Interviewer: The target is 3-hydroxylacyl-ACP dehydratase from Pseudomonadota: MSATIDHARIAALIPHAGTMCLLDSVLHWDGTGIRCSARNHHDPANPLRGPQGLGMLAGIEYCAQAMAVHGALLAEAVGERLAPGYLAAVRGVRLQGERLDTVPGPLLAEARRLMGQGGLLMYEVTLYDGDERLLLEGRITVAERGGETA

The starting nanobody, numbered sequentially along its chain, is: QVQLQESGGGLVQAGGSLRVSCAASGRTVSELNTAWFRQAPGKEREFLAAMGWDGSILYGDSVRGRFTISRDYAKNSVDLQLDGLRPEDTAVYYCAANAMLFISVSPELYAYWGQGTQVTVSS

In silico complex, binder last:
Amino acid sequence: MSATIDHARIAALIPHAGTMCLLDSVLHWDGTGIRCSARNHHDPANPLRGPQGLGMLAGIEYCAQAMAVHGALLAEAVGERLAPGYLAAVRGVRLQGERLDTVPGPLLAEARRLMGQGGLLMYEVTLYDGDERLLLEGRITVAERGGETA
Amino acid sequence: QVQLQESGGGLVQAGGSLRVSCAASGRTVSELNTAWFRQAPGKEREFLAAMGWDGSILYGDSVRGRFTISRDYAKNSVDLQLDGLRPEDTAVYYCAANAMLFISVSPELYAYWGQGTQVTVSS
Repeated sequence: MSATIDHARIAALIPHAGTMCLLDSVLHWDGTGIRCSARNHHDPANPLRGPQGLGMLAGIEYCAQAMAVHGALLAEAVGERLAPGYLAAVRGVRLQGERLDTVPGPLLAEARRLMGQGGLLMYEVTLYDGDERLLLEGRITVAERGGETA
Repeated sequence: QVQLQESGGGLVQAGGSLRVSCAASGRTVSELNTAWFRQAPGKEREFLAAMGWDGSILYGDSVRGRFTISRDYAKNSVDLQLDGLRPEDTAVYYCAANAMLFISVSPELYAYWGQGTQVTVSS
């Protein structure tokens, strides 16, 4: 329904602030999926950078945030809030290259919901460069937090 | 950049306890997911526990009920209390951190690692 959602709105939908909120906009979403853009993979202040730069596997977080935004938008549509969770499984990961910080142009992060039942959500995720060439694909299972609290 | 330093390892008899600590610098522990892993010689790195930036907690199945993760804002640390230690708990214990939205059981998703602290449990 909504065409574009900006960074400020994304930051309000997921519980992240500043540089930890990686996505700069939602380009499209519906009941089954979402596509987002990001432009900070070259930024030295990117919080995912390790000593070796920004590895391609960091693309999982871009996709996980897209998934969280999608979940938050779906929850908001029925007057609810996104439930907390953790990455219970990351499977079927294929990478096209080693470093994300050398990829030219914007990133496009997609998440498509495959199933959701019993406190588990499974998404098929993909990351593309600005020419829609595949950088990363995989499946992410998010589980509701198990109820253990400090 | 984030730096992690583990401490508190050592030698202990079976049934004993140790507390290992992971002090962070560069960022506060409230901005990080922090996890503890261990690795015995010849084995893969095993997830033990994680503390999310939001205070959420996850334990690995093999240590549930025996290990307790906690966060100390004054020391800027994430600690793991190791109770009921057994010889098979002997390993190097590693602290790891990332700034991702979700905590993860996969060591590949952690950008920052400490040097490790040895825990040895004698029979």

Designer: All structures here are modeled, so every effect on binding is a prediction rather than a measurement.

Interviewer: What does S106N do in the binder's CDR3?

Designer: Ser106 has no stable target contact, and predicted binding is unchanged. Asparagine finds no partner either, so we keep the starting design as the current lead.

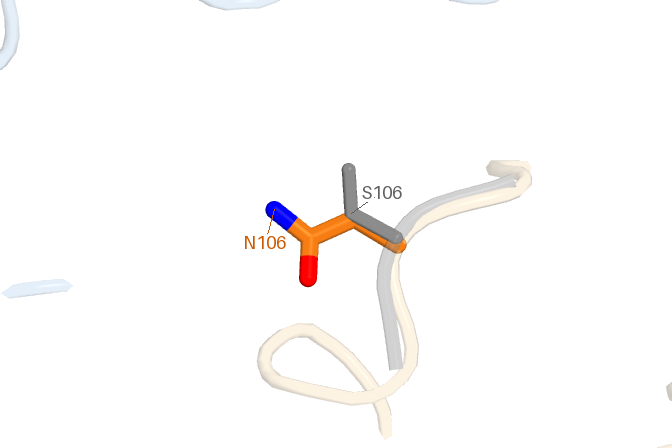
S106N, with no target residue near enough to draw; close-ups show old side chains in gray, new ones in orange and target residues in blue. Each close-up shows one of several predicted models, with close polar atoms joined by dashes; the description keeps to bonds found in a majority of the models.

Interviewer: And V105M, next door?

Designer: Val105 grazes the target's strand at Leu87 and Ala88. The variant ranks about level. Methionine only brushes Leu87, so its length apparently adds little.

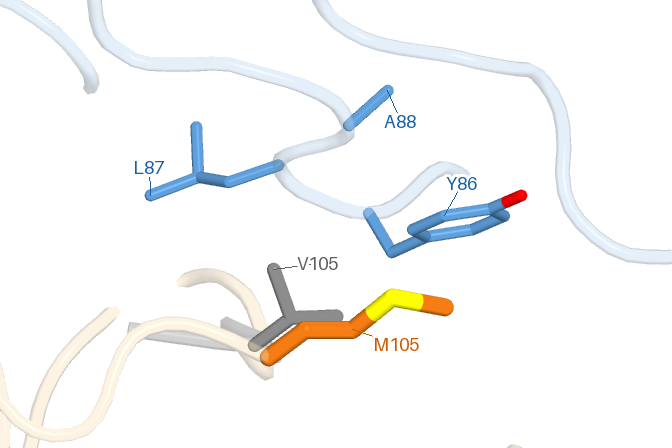
V105M with target Tyr86, Leu87 and Ala88.

Interviewer: What about M100G, also in CDR3?

Designer: Met100 rests against the target's Glu61, and predicted binding is unchanged. Glycine's backbone hydrogen-bonds to target His16, while binder Val105 engages Leu87 and Ala88, perhaps offsetting the missing side chain.

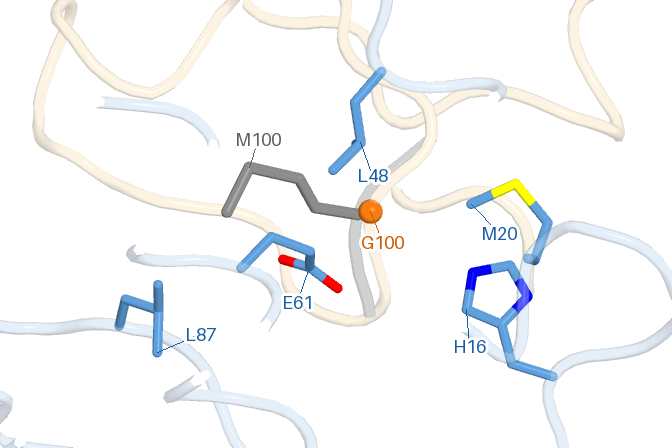
M100G with target His16, Leu48 and Glu61.

Interviewer: How do L101D and F102W fare together?

Designer: Leu101 touches the target's Pro15, His16 and Gln65, with backbone hydrogen bonds to His16 and Glu61. Phe102 nestles against Ala64, Met67, Ala68 and Gly85 through Leu87. The pair ranks lower, with no reliable pose. Aspartate near Glu61 could be repelled, or tryptophan could crowd its site; this trial cannot separate them.

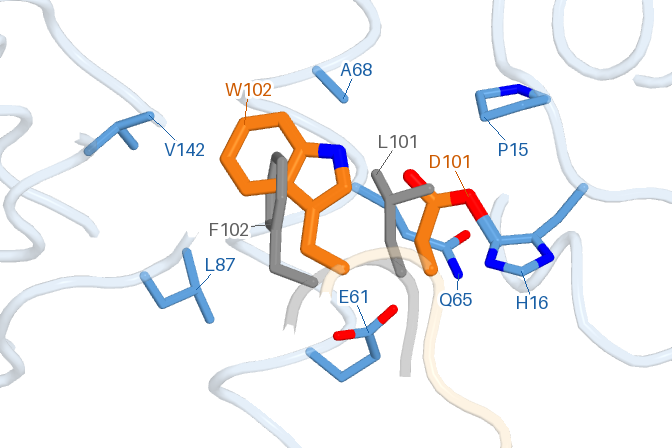
L101D and F102W with target His16, Glu61, Ala68 and Leu87.

Interviewer: Farther along CDR3, what does L109R do?

Designer: Leu109 lies against Leu57 on a target helix. Predicted binding is reduced, and the complex's geometry is uncertain. A charged side chain probably suits this hydrophobic contact poorly.

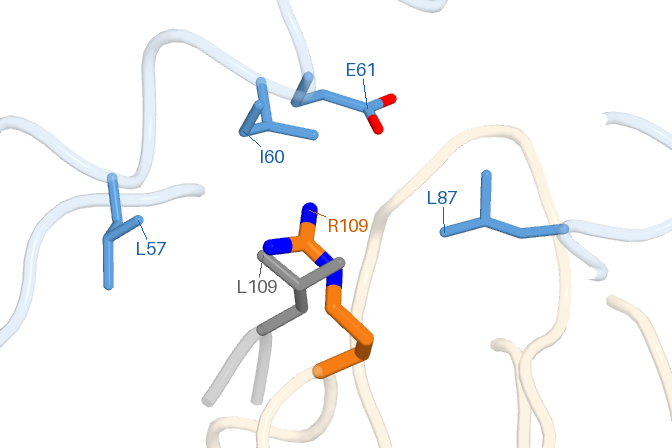
L109R with target Leu57, Ile60 and Glu61.

Interviewer: And W53S in CDR2?

Designer: Trp53 covers the target's loop residues Pro15 and His16. The replacement is computed to be unfavorable. No dependable pose emerges, but losing the broad ring plausibly costs packing in this design.

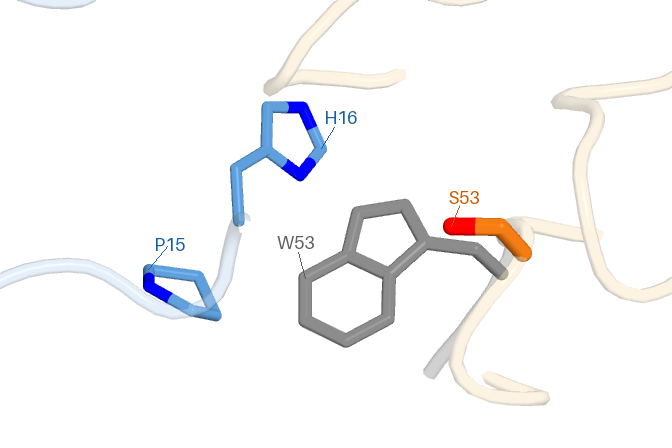
W53S with target Pro15 and His16.

Interviewer: Suppose W53Y comes with I57T, also in CDR2?

Designer: Trp53 has those same loop contacts, and Ile57 meets the target's terminal Ala150. Predicted binding is unchanged. Tyrosine still rests on His16, suggesting a smaller ring can serve, while threonine skims Arg145.

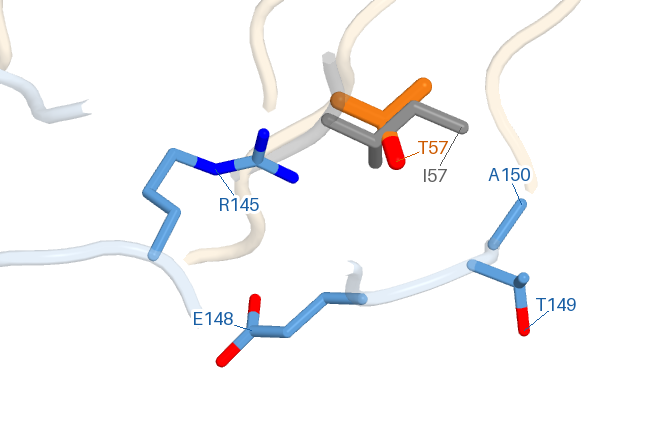
I57T with target Arg145, Glu148 and Ala150.

Interviewer: What happens with S56V and L101E?

Designer: Ser56 in CDR2 touches the target's Arg145, and Leu101 sits among Pro15, His16, Glu61 and Gln65. This design ranks far lower, without a trustworthy pose. Both acidic variants at 101 fare poorly, consistent with burying charge near Glu61, though each includes a second replacement.

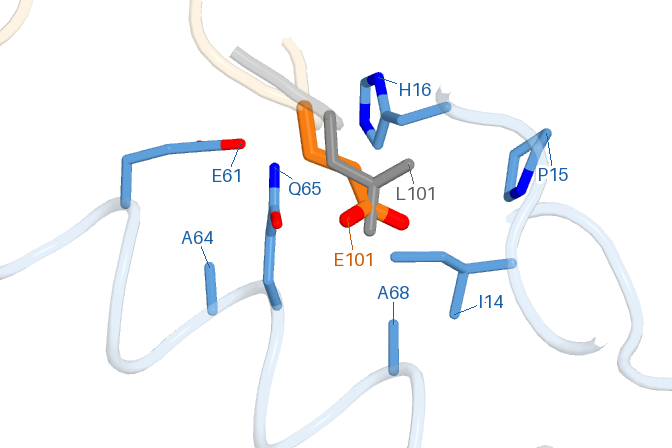
L101E with target His16, Glu61 and Gln65.

Interviewer: How about Y59R with Y112K?

Designer: Tyr59 in CDR2 leans on the target's Glu148, and Tyr112 in CDR3 hydrogen-bonds to the backbone of Arg49. The combination is computed to be about neutral. Arginine forms a salt bridge with Glu148 and nearby binder residues engage Ala150, but lysine has no lasting contact. Gains and losses may cancel.

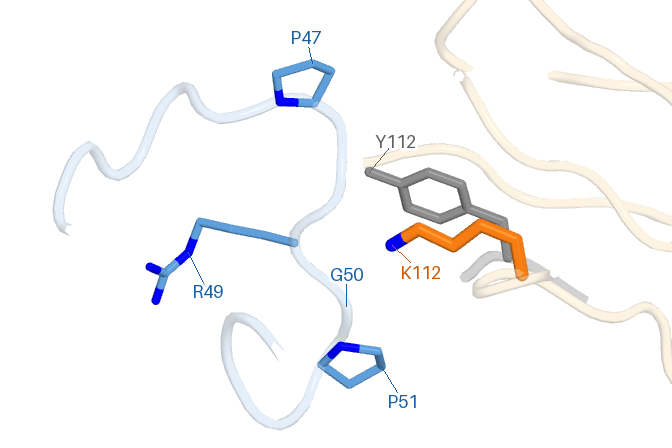
Y112K with target Pro47, Arg49 and Pro51.

Interviewer: And I57V alone?

Designer: Ile57 contacts the target's Ala150, and predicted binding is unchanged. Valine merely brushes Arg145, so the Ala150 contact seems dispensable. The starting design remains the current lead.

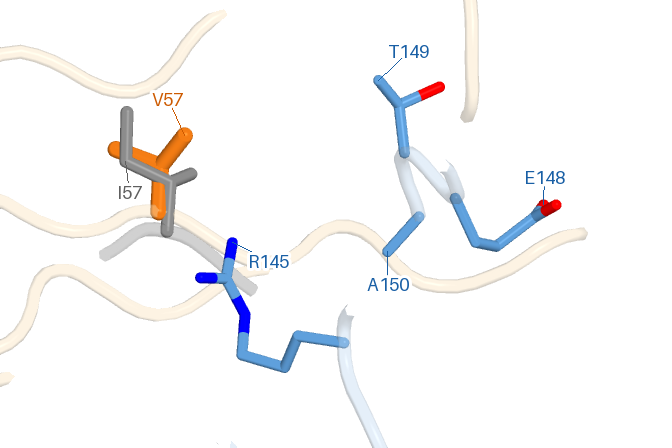
I57V with target Arg145 and Ala150.

Interviewer: Back in CDR3, what do S104V and S106I do?

Designer: Ser104 grazes the target's Leu87, while Ser106 has no regular partner. Predicted binding is improved, making this the current lead. Valine settles against Leu87, and isoleucine reaches Ala89 and Val90. Branched hydrophobic side chains likely suit this nonpolar strand, which would fit asparagine adding nothing at 106. Neither replacement can take sole credit.

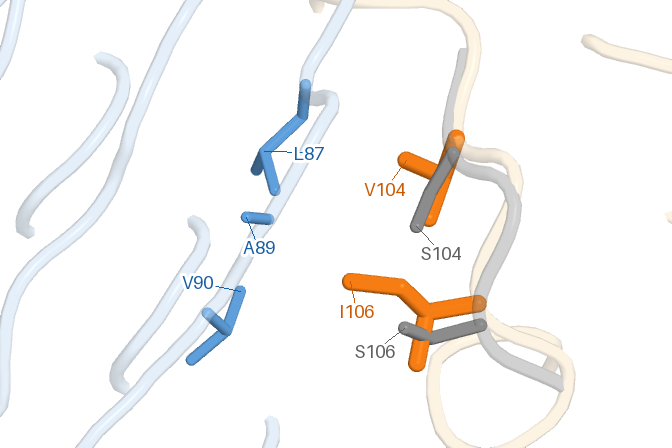
S104V and S106I with target Leu87, Ala89 and Val90.

Interviewer: What about E108Y in the same loop?

Designer: Glu108 lies on the target's Leu57. The variant ranks higher and becomes the current lead. Tyrosine keeps that partner, and its ring probably matches leucine better than a charged side chain does. Binder Arg27 in CDR1 also gains a hydrogen bond to the backbone of target Pro47.

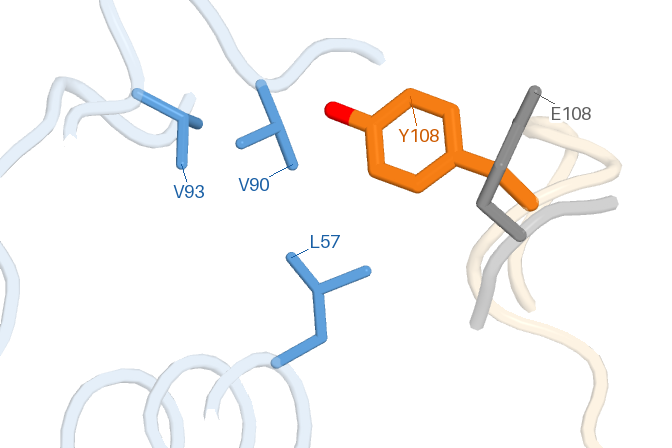
E108Y with target Leu57, Val90 and Val93.

Interviewer: How does M100Y compare?

Designer: Met100 still contacts the target's Glu61. The replacement is computed to be favorable and joins the current lead. Tyrosine touches both Glu61 and Leu48, while binder Leu101 trades Pro15 for Ile14. Since glycine is tolerated here, the ring probably supplies packing that methionine largely misses.

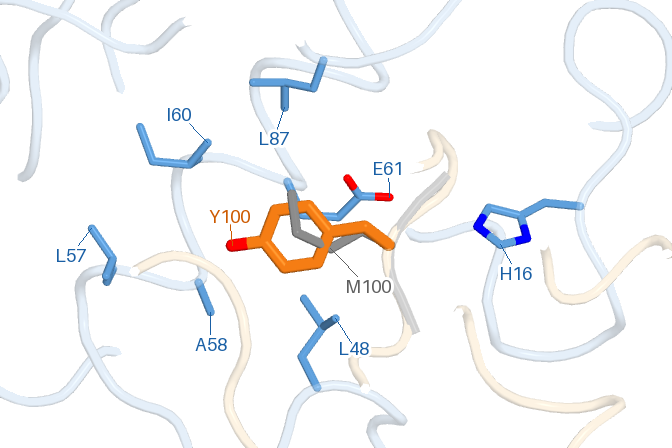
M100Y with target Leu48, Glu61 and Leu87.

Interviewer: And I57L together with Y108N?

Designer: In the current lead, Ile57 only skims the target's Arg145, and Tyr108 covers its Leu57. Predicted binding is greatly reduced. The new leucine contacts Thr149 and Ala150 and makes a backbone hydrogen bond with Glu148, but asparagine hardly reaches target Leu57. I suspect the lost ring, as other replacements at binder position 57 are tolerated, though this trial doesn't isolate it.

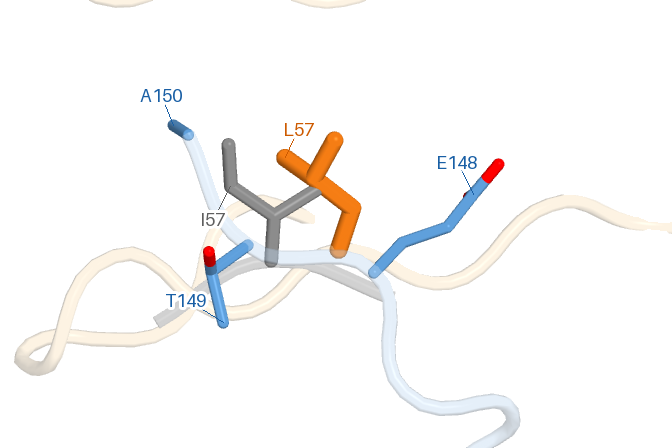
I57L with target Glu148, Thr149 and Ala150.

Interviewer: What does F102R do?

Designer: Phe102 now sits against the target's Ala64, Ala68, Gly85, Tyr86 and Val142. The design ranks higher, so it becomes the current lead. Arginine hydrogen-bonds to the backbone of Ala83 and lies along Gly85 and Leu87. Its long chain may preserve some packing while its tip finds a polar partner. However, hydrogen bonds from binder Ser56 to Arg145 and Leu101 to His16 disappear, so contacts don't fully explain the gain.

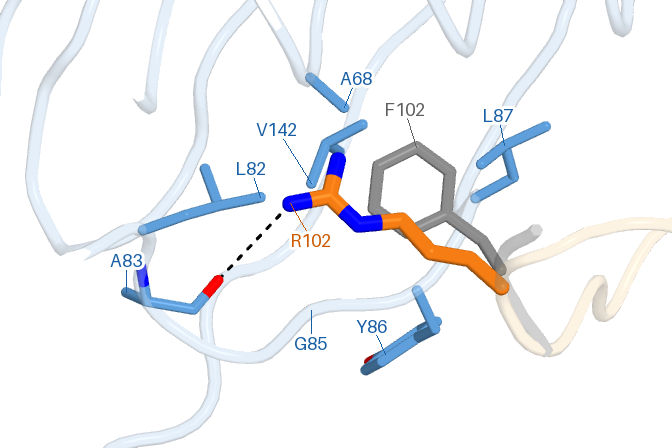
F102R with target Ala83, Gly85 and Leu87.

Interviewer: And its neighbor, with I103H?

Designer: Ile103 rests on the target's Tyr86 and hydrogen-bonds with Leu87, backbone to backbone. The variant ranks far lower and has no reliable pose. Isoleucine favors an extended backbone, so a more polar, unbranched histidine may weaken both the strand pairing and the packing.

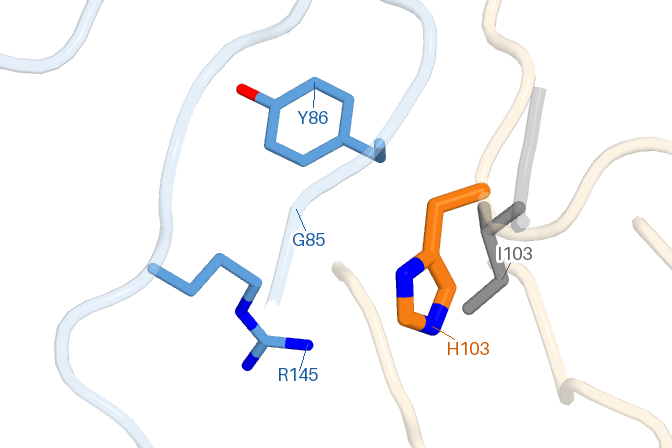
I103H laid onto the earlier design's pose, with target Gly85, Tyr86 and Arg145.

Interviewer: What happens when W53S comes with I57D?

Designer: Trp53 now touches the target's His16 and Met20, and Ile57 meets Ala150. Predicted binding is unchanged, and the current lead stays. Serine just grazes Met20, aspartate makes a backbone hydrogen bond with Arg145, and binder Asp54 takes up contact with His16. Unlike in the starting design, losing tryptophan is tolerated, perhaps through these contacts or the remodeled CDR3.

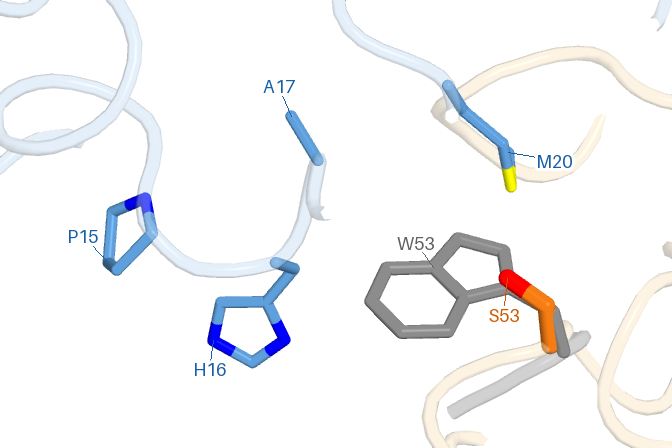
W53S with target Pro15, His16 and Met20.

Interviewer: Which design is best overall?

Designer: The one carrying M100Y, F102R, S104V, S106I and E108Y, all in CDR3. It ranks far higher than the start, with a confidently modeled interface: QVQLQESGGGLVQAGGSLRVSCAASGRTVSELNTAWFRQAPGKEREFLAAMGWDGSILYGDSVRGRFTISRDYAKNSVDLQLDGLRPEDTAVYYCAANAYLRIVVIPYLYAYWGQGTQVTVSS

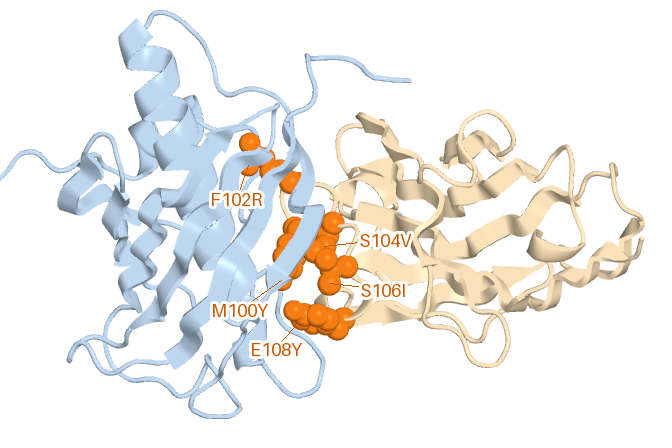
The final complex, with the target pale blue, the binder pale orange and side chains differing from the start as orange spheres.

Interviewer: So what does this target want from a binder?

Designer: The predictions favor a CDR3 that pairs with the target's strand at Leu87 and covers Tyr86 through Val90 with branched hydrophobic side chains: Ile103, Val104, Val105 and Ile106. They favor Tyr108 and Leu109 over target Leu57, Tyr100 against Leu48 and Glu61, Leu101 beside His16 and Gln65, and Arg102 reaching Ala83's backbone.

In CDR2, position 57 is permissive, while the need for a ring at 53 depends on context. Avoid histidine at 103 and arginine at 109. Acidic residues at 101 and asparagine at 108 also look unfavorable, although that evidence comes only from paired replacements.